The target is the type II toxin-antitoxin system RelE/ParE family toxin from Zymomonas mobilis.

Target sequence: MILEGIDYPKGYEKRIKKELSELPKKIMEDAVIDFKRIKRGKDPYDFKPMSIIGTGVKEIRLKEKSGAYRIIYTANFADKIYILHSFQKKTEQTDKRNIDLARKRFKAISA

Starting nanobody, numbered sequentially along the chain: QVQLQESGGGLVQPGGSLRLSCAASGTTLRNRSLGWYRQAPGKERELVASISRRGDTDYAESVEGRFTISRDNVKNTLYLQMNSLKPEDTAMYYCRDFNSGSWGQGTQVTVSS

All structures and outcomes here come from computation, not from experiment.

The first candidate is p.Ser50Gly, in the binder's CDR2, where serine hydrogen-bonds to target Tyr45 and rests against it. Computed binding goes up, and this becomes the current lead. Gly50 hardly reaches the tyrosine, but binder Ser52 now packs there and binder Arg96 bonds to the backbone of target Lys63, although binder Asp56 loses its salt bridge to target Lys42. Removing the side chain may let the loop settle around the ring.

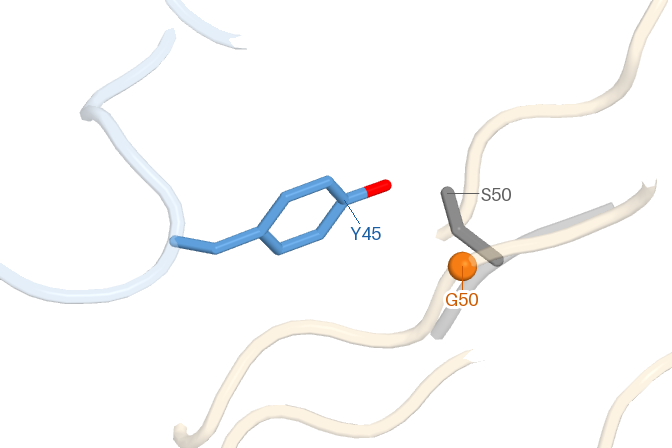
The p.Ser50Gly swap beside target Tyr45, with the old side chain gray, the new residue orange and the target blue. Dashes in these pictures mark polar contacts in a single prediction; the text counts only contacts that most of the models share.

Next comes p.Asp58Glu/p.Asn99His. In CDR2, Asp58 forms salt bridges with target Arg37, Arg40 and Lys42; in CDR3, Asn99 hydrogen-bonds to target Asp46 and Lys63. The pair scores above the current lead and replaces it. Glu58 keeps the arginine bridges, gives up Lys42, packs against Arg37 and hydrogen-bonds to target Tyr45. His99 lets go of Lys63 but both bonds to and lies against Asp46. Either glutamate's reach or histidine's broader surface could be responsible.

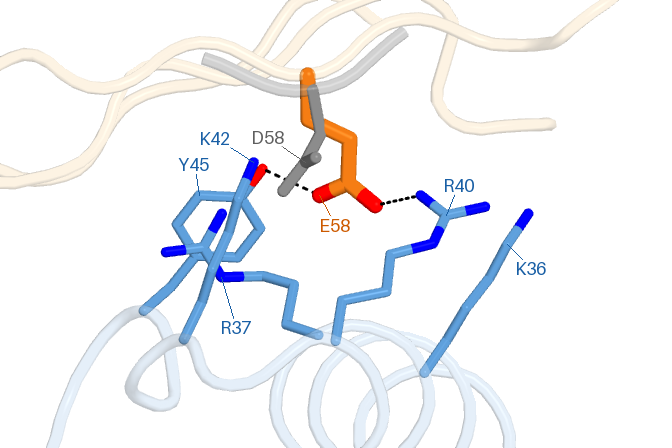
The p.Asp58Glu swap among target Lys36, Arg37, Arg40, Lys42 and Tyr45.

In p.Ser52Asp/p.Arg96Lys, the swaps fall on a CDR2 serine touching target Tyr45 and a CDR3 arginine linked to target Asp30 and the Lys63 backbone. Predicted binding is weaker, so neither is kept. Asp52 pairs with target Arg37, while binder Asp56 loses its bridges to target Arg37 and Lys42. Lys96 holds Asp30, now joined by binder Tyr37, but misses the backbone bond. Competition between neighbouring carboxylates may matter, as may lysine's more limited hydrogen bonding.

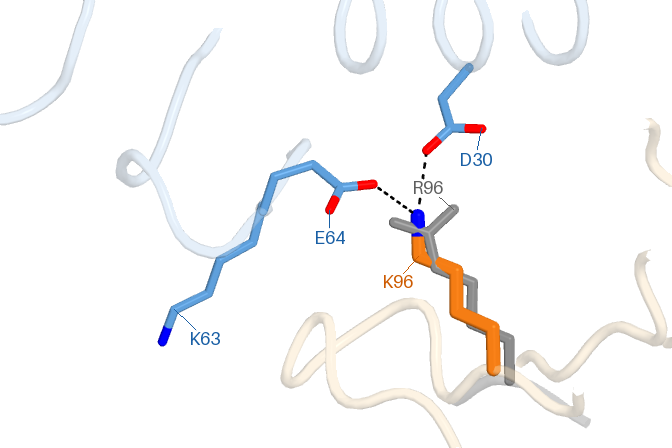
The p.Arg96Lys swap near target Asp30, Lys63 and Glu64.

The single swap p.Arg96Tyr replaces that same partner of target Asp30 and Lys63. It scores below the current lead and is dropped. Tyrosine only grazes target Lys26, Asp30 and Lys63, so the lost salt bridge and hydrogen bond probably explain the decline.

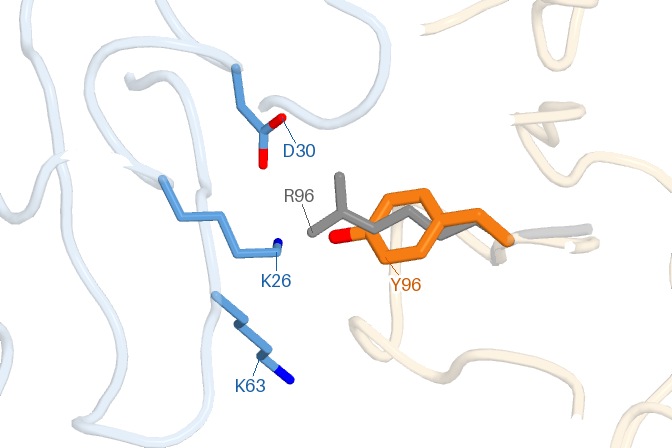
The p.Arg96Tyr swap near target Lys26, Asp30 and Lys63.

The candidate p.Glu58Asp/p.Arg96Tyr/p.Gly101Arg alters the glutamate contacting target Arg37, Arg40 and Tyr45, the arginine holding target Asp30 and Lys63, and a CDR3 glycine that just brushes Lys63. Computed binding goes up, and all three swaps enter the current lead. Asp58 again bridges target Arg37, Arg40 and Lys42, and binder Thr57 gains a backbone hydrogen bond to that lysine. Tyr96 makes little contact, but Arg101 pairs with target Asp30, bonds to the Arg61 backbone and lies along Leu62 and Lys63. It plausibly takes over the job of Arg96, making the tyrosine affordable.

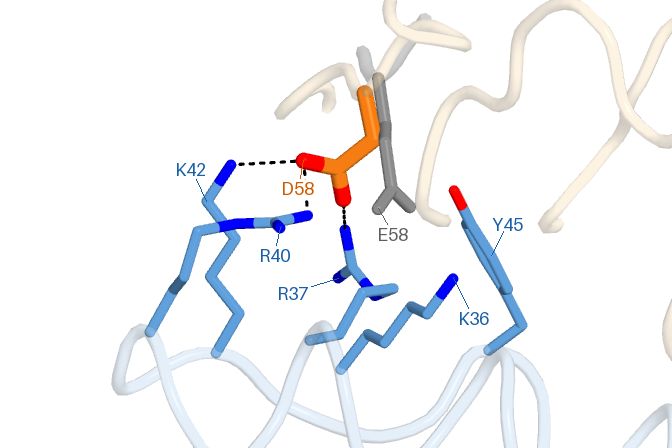
The p.Glu58Asp swap among target Lys36, Arg37, Arg40, Lys42 and Tyr45.

With p.Ser52Ile/p.Ser100Lys, the binder gives up a serine resting on target Tyr45 and a CDR3 serine at the edge of target Lys63. Predicted binding is weaker, and the current lead stands. Lys100 makes a backbone hydrogen bond to Lys63, but Ile52 scarcely meets the target. Binder Thr57 and Asp58 lose target Lys42, and binder Glu44 loses target Lys25. The branched isoleucine may displace CDR2, though its effect is not isolated.

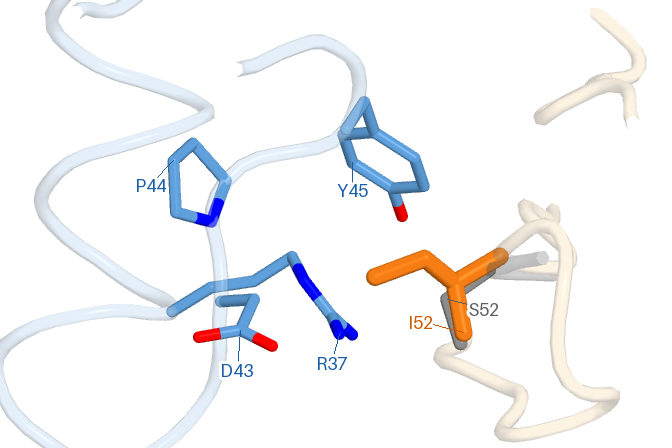
The p.Ser52Ile swap near target Arg37, Asp43, Pro44 and Tyr45.

In CDR2, p.Ile51Met changes a residue in marginal contact with target Tyr45. Computed binding is about level, and the swap is not adopted. Methionine is equally peripheral, which probably explains the indifference.

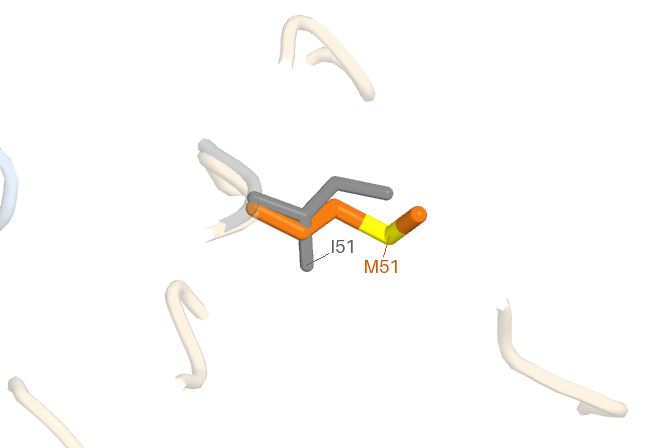
The p.Ile51Met swap, with no target residue close enough to draw.

Further along the loop, p.Arg54Asn replaces an arginine that skims target Asp43. The candidate scores much like the current lead, which stays. Asparagine finds no lasting contact, suggesting that the positive charge contributes little here.

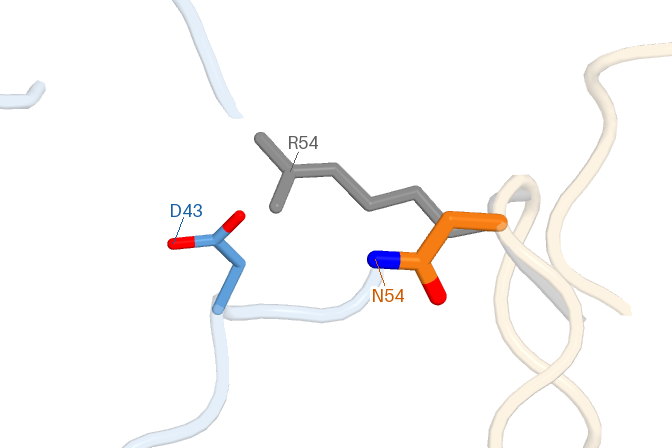
The p.Arg54Asn swap beside target Asp43.

The swap p.Phe98Ala concerns the CDR3 ring that packs against target Tyr45. Computed binding goes down sharply, and phenylalanine stays. The binder can no longer be placed reliably on the target. Alanine's methyl group presumably cannot replace the broad aromatic contact.

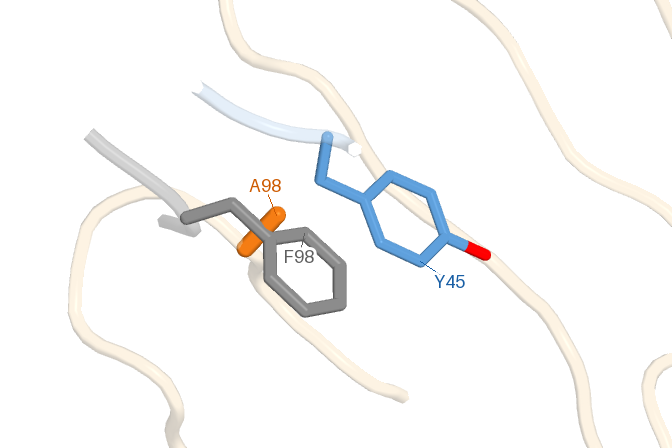
The p.Phe98Ala swap beside target Tyr45.

Two CDR2 charges are reversed in p.Arg53Glu/p.Asp56Arg. Binder Arg53 sits near the similarly charged target Arg61, while binder Asp56 pairs with target Arg37. Predicted binding is far weaker, and the candidate is discarded. No dependable complex emerges, but an arginine facing Arg37 could cost more than any repulsion relieved at position 53.

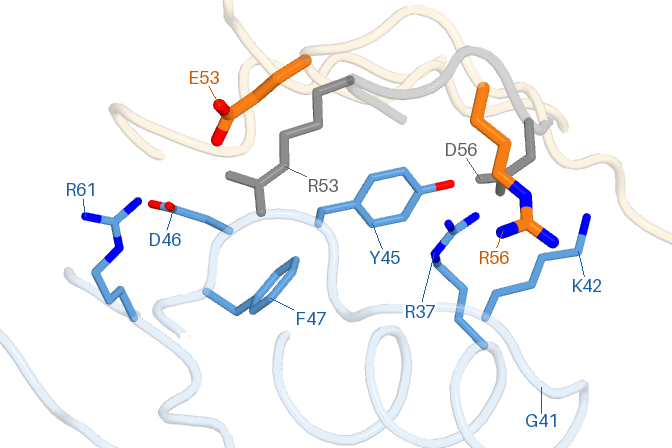
The p.Arg53Glu/p.Asp56Arg swaps with target residues including Arg37, Lys42, Tyr45 and Arg61.

Also in CDR2, p.Gly50Arg/p.Arg54Asp/p.Thr57Phe changes residues that respectively graze target Tyr45, graze target Asp43 and make a backbone bond to target Lys42. This candidate scores far below the current lead and is set aside. Its placement is too uncertain to read contacts from. Crowding by Arg50 is plausible, given the earlier gain with glycine, but the other swaps may contribute.

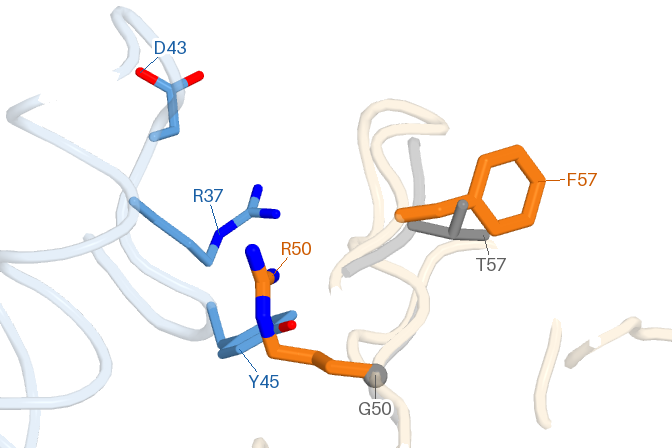
The p.Gly50Arg/p.Thr57Phe swaps laid onto the current lead's pose, near target Arg37, Asp43 and Tyr45.

In p.Ser33Asn/p.His99Asn, the outgoing CDR1 serine packs against target Tyr45 and bonds to its backbone, while the histidine packs against and bonds to target Asp46. Computed binding goes down steeply, so neither swap is carried forward. Asn33 preserves the serine's contacts, and Asn99 loses only the packing. These small differences do not explain so large a fall.

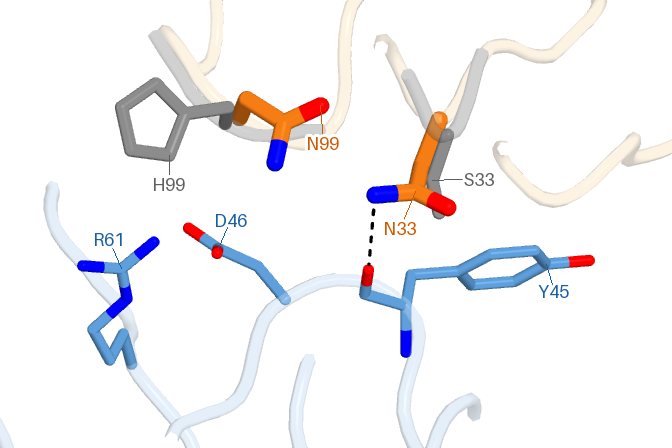
The p.Ser33Asn/p.His99Asn swaps near target Tyr45, Asp46 and Arg61.

The candidate p.Ser33His/p.Ser52Gln/p.Arg53Leu replaces both serines touching target Tyr45, along with the arginine near target Arg61. Predicted binding is much weaker, leaving the current lead in place. There is no trustworthy arrangement to inspect, though larger side chains may leave the tyrosine too little room.

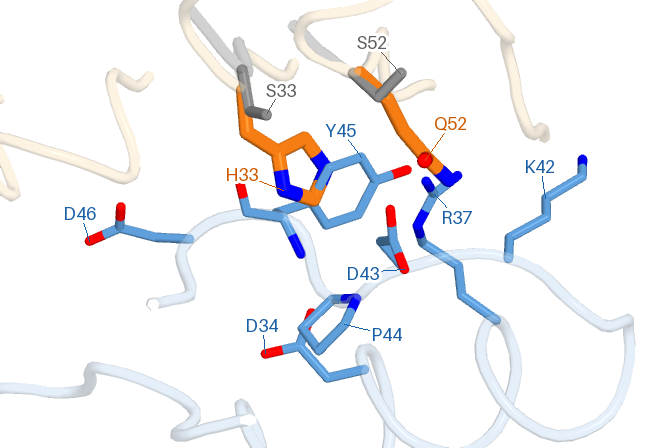
The p.Ser33His/p.Ser52Gln swaps laid onto the current lead's pose, with target residues including Asp34, Arg37 and Tyr45.

Each residue changed by p.Ser33Asp/p.Ile51Phe/p.Phe98Tyr touches target Tyr45, the isoleucine only faintly. The combination scores far below the current lead and is not kept. The binder shifts: Asp33 pairs with target Arg37 but loses the Tyr45 backbone bond, Tyr98 lies against target Ile33, Arg37 and Tyr45, and Phe51 has no stable partner. Framework Glu44 and Leu47 lose target Lys25 and Ile33, respectively. The new contacts seem to come at the expense of a more favorable orientation.

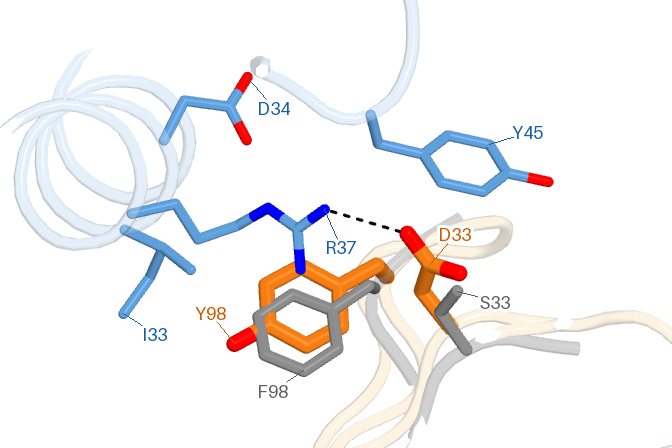
The p.Ser33Asp/p.Phe98Tyr swaps near target Ile33, Asp34, Arg37 and Tyr45, with the old binder laid onto the new pose.

In CDR3, p.Arg101Asn exchanges the residue engaging target Asp30, Arg61, Leu62 and Lys63. Computed binding goes down by a large margin, and arginine is retained. Asparagine keeps only the packing against Lys63. This lone swap shows that Arg101 matters to the prediction, probably through both charge and reach.

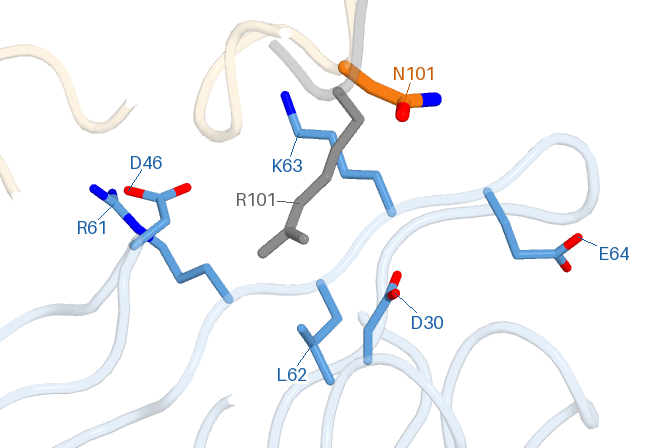
The p.Arg101Asn swap with target residues including Asp30, Arg61, Leu62 and Lys63.

With p.Asp56Leu/p.Phe98Val/p.Ser100Arg, the old residues respectively bridge to target Arg37, pack against target Tyr45 and lightly touch target Lys63. Predicted binding is far weaker, and the swaps are dropped. The complex cannot be modelled with confidence. Losing the ring at position 98 echoes the alanine result, and removing the charge at 56 may add to the cost.

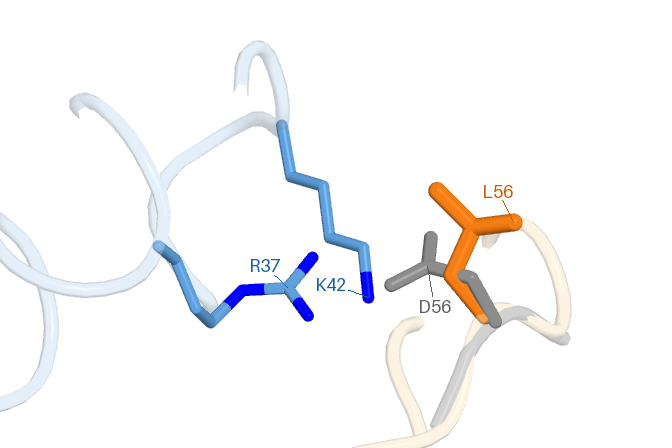
The p.Asp56Leu swap laid onto the current lead's pose, beside target Arg37 and Lys42.

The best design is the fifth candidate, which differs from the start by p.Ser50Gly/p.Arg96Tyr/p.Asn99His/p.Gly101Arg, position 58 having returned to aspartate. Its predicted binding is far stronger than the starting nanobody's, and its interface is confidently modelled.

Final sequence: QVQLQESGGGLVQPGGSLRLSCAASGTTLRNRSLGWYRQAPGKERELVAGISRRGDTDYAESVEGRFTISRDNVKNTLYLQMNSLKPEDTAMYYCYDFHSRSWGQGTQVTVSS

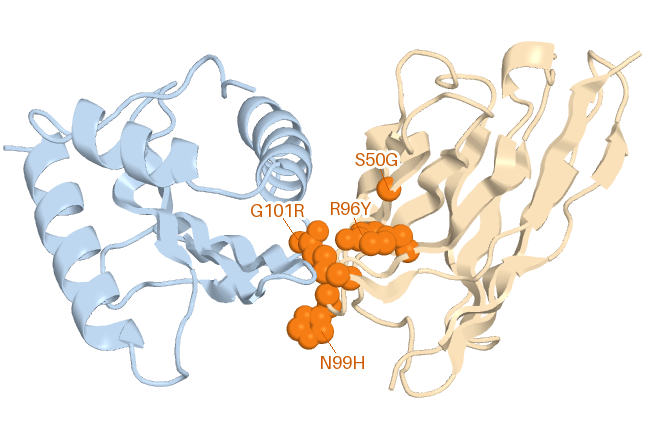
The whole final complex, with the target pale blue, the binder pale orange and side chains that differ from the start as orange spheres.

The predictions favor a binder that surrounds target Tyr45 with phenylalanine at position 98 and small residues at 33, 50 and 52. They favor carboxylates at binder positions 56 and 58, facing the target's basic Arg37, Arg40 and Lys42, and a long, positive arginine at 101, reaching target Asp30 and the Arg61 to Lys63 strand. Binder His99 against target Asp46 and binder Leu47 against target Ile33 complete the fit, though neither is tested alone. Binder positions 51 and 54 tolerate the single swaps tried.

The predictions argue against removing the ring at 98 or leaving target Asp30 without a positive partner. Less certainly, because the evidence comes from combined swaps, they also disfavor enlarging the small residues around target Tyr45 or giving up the binder's negative charge at 56.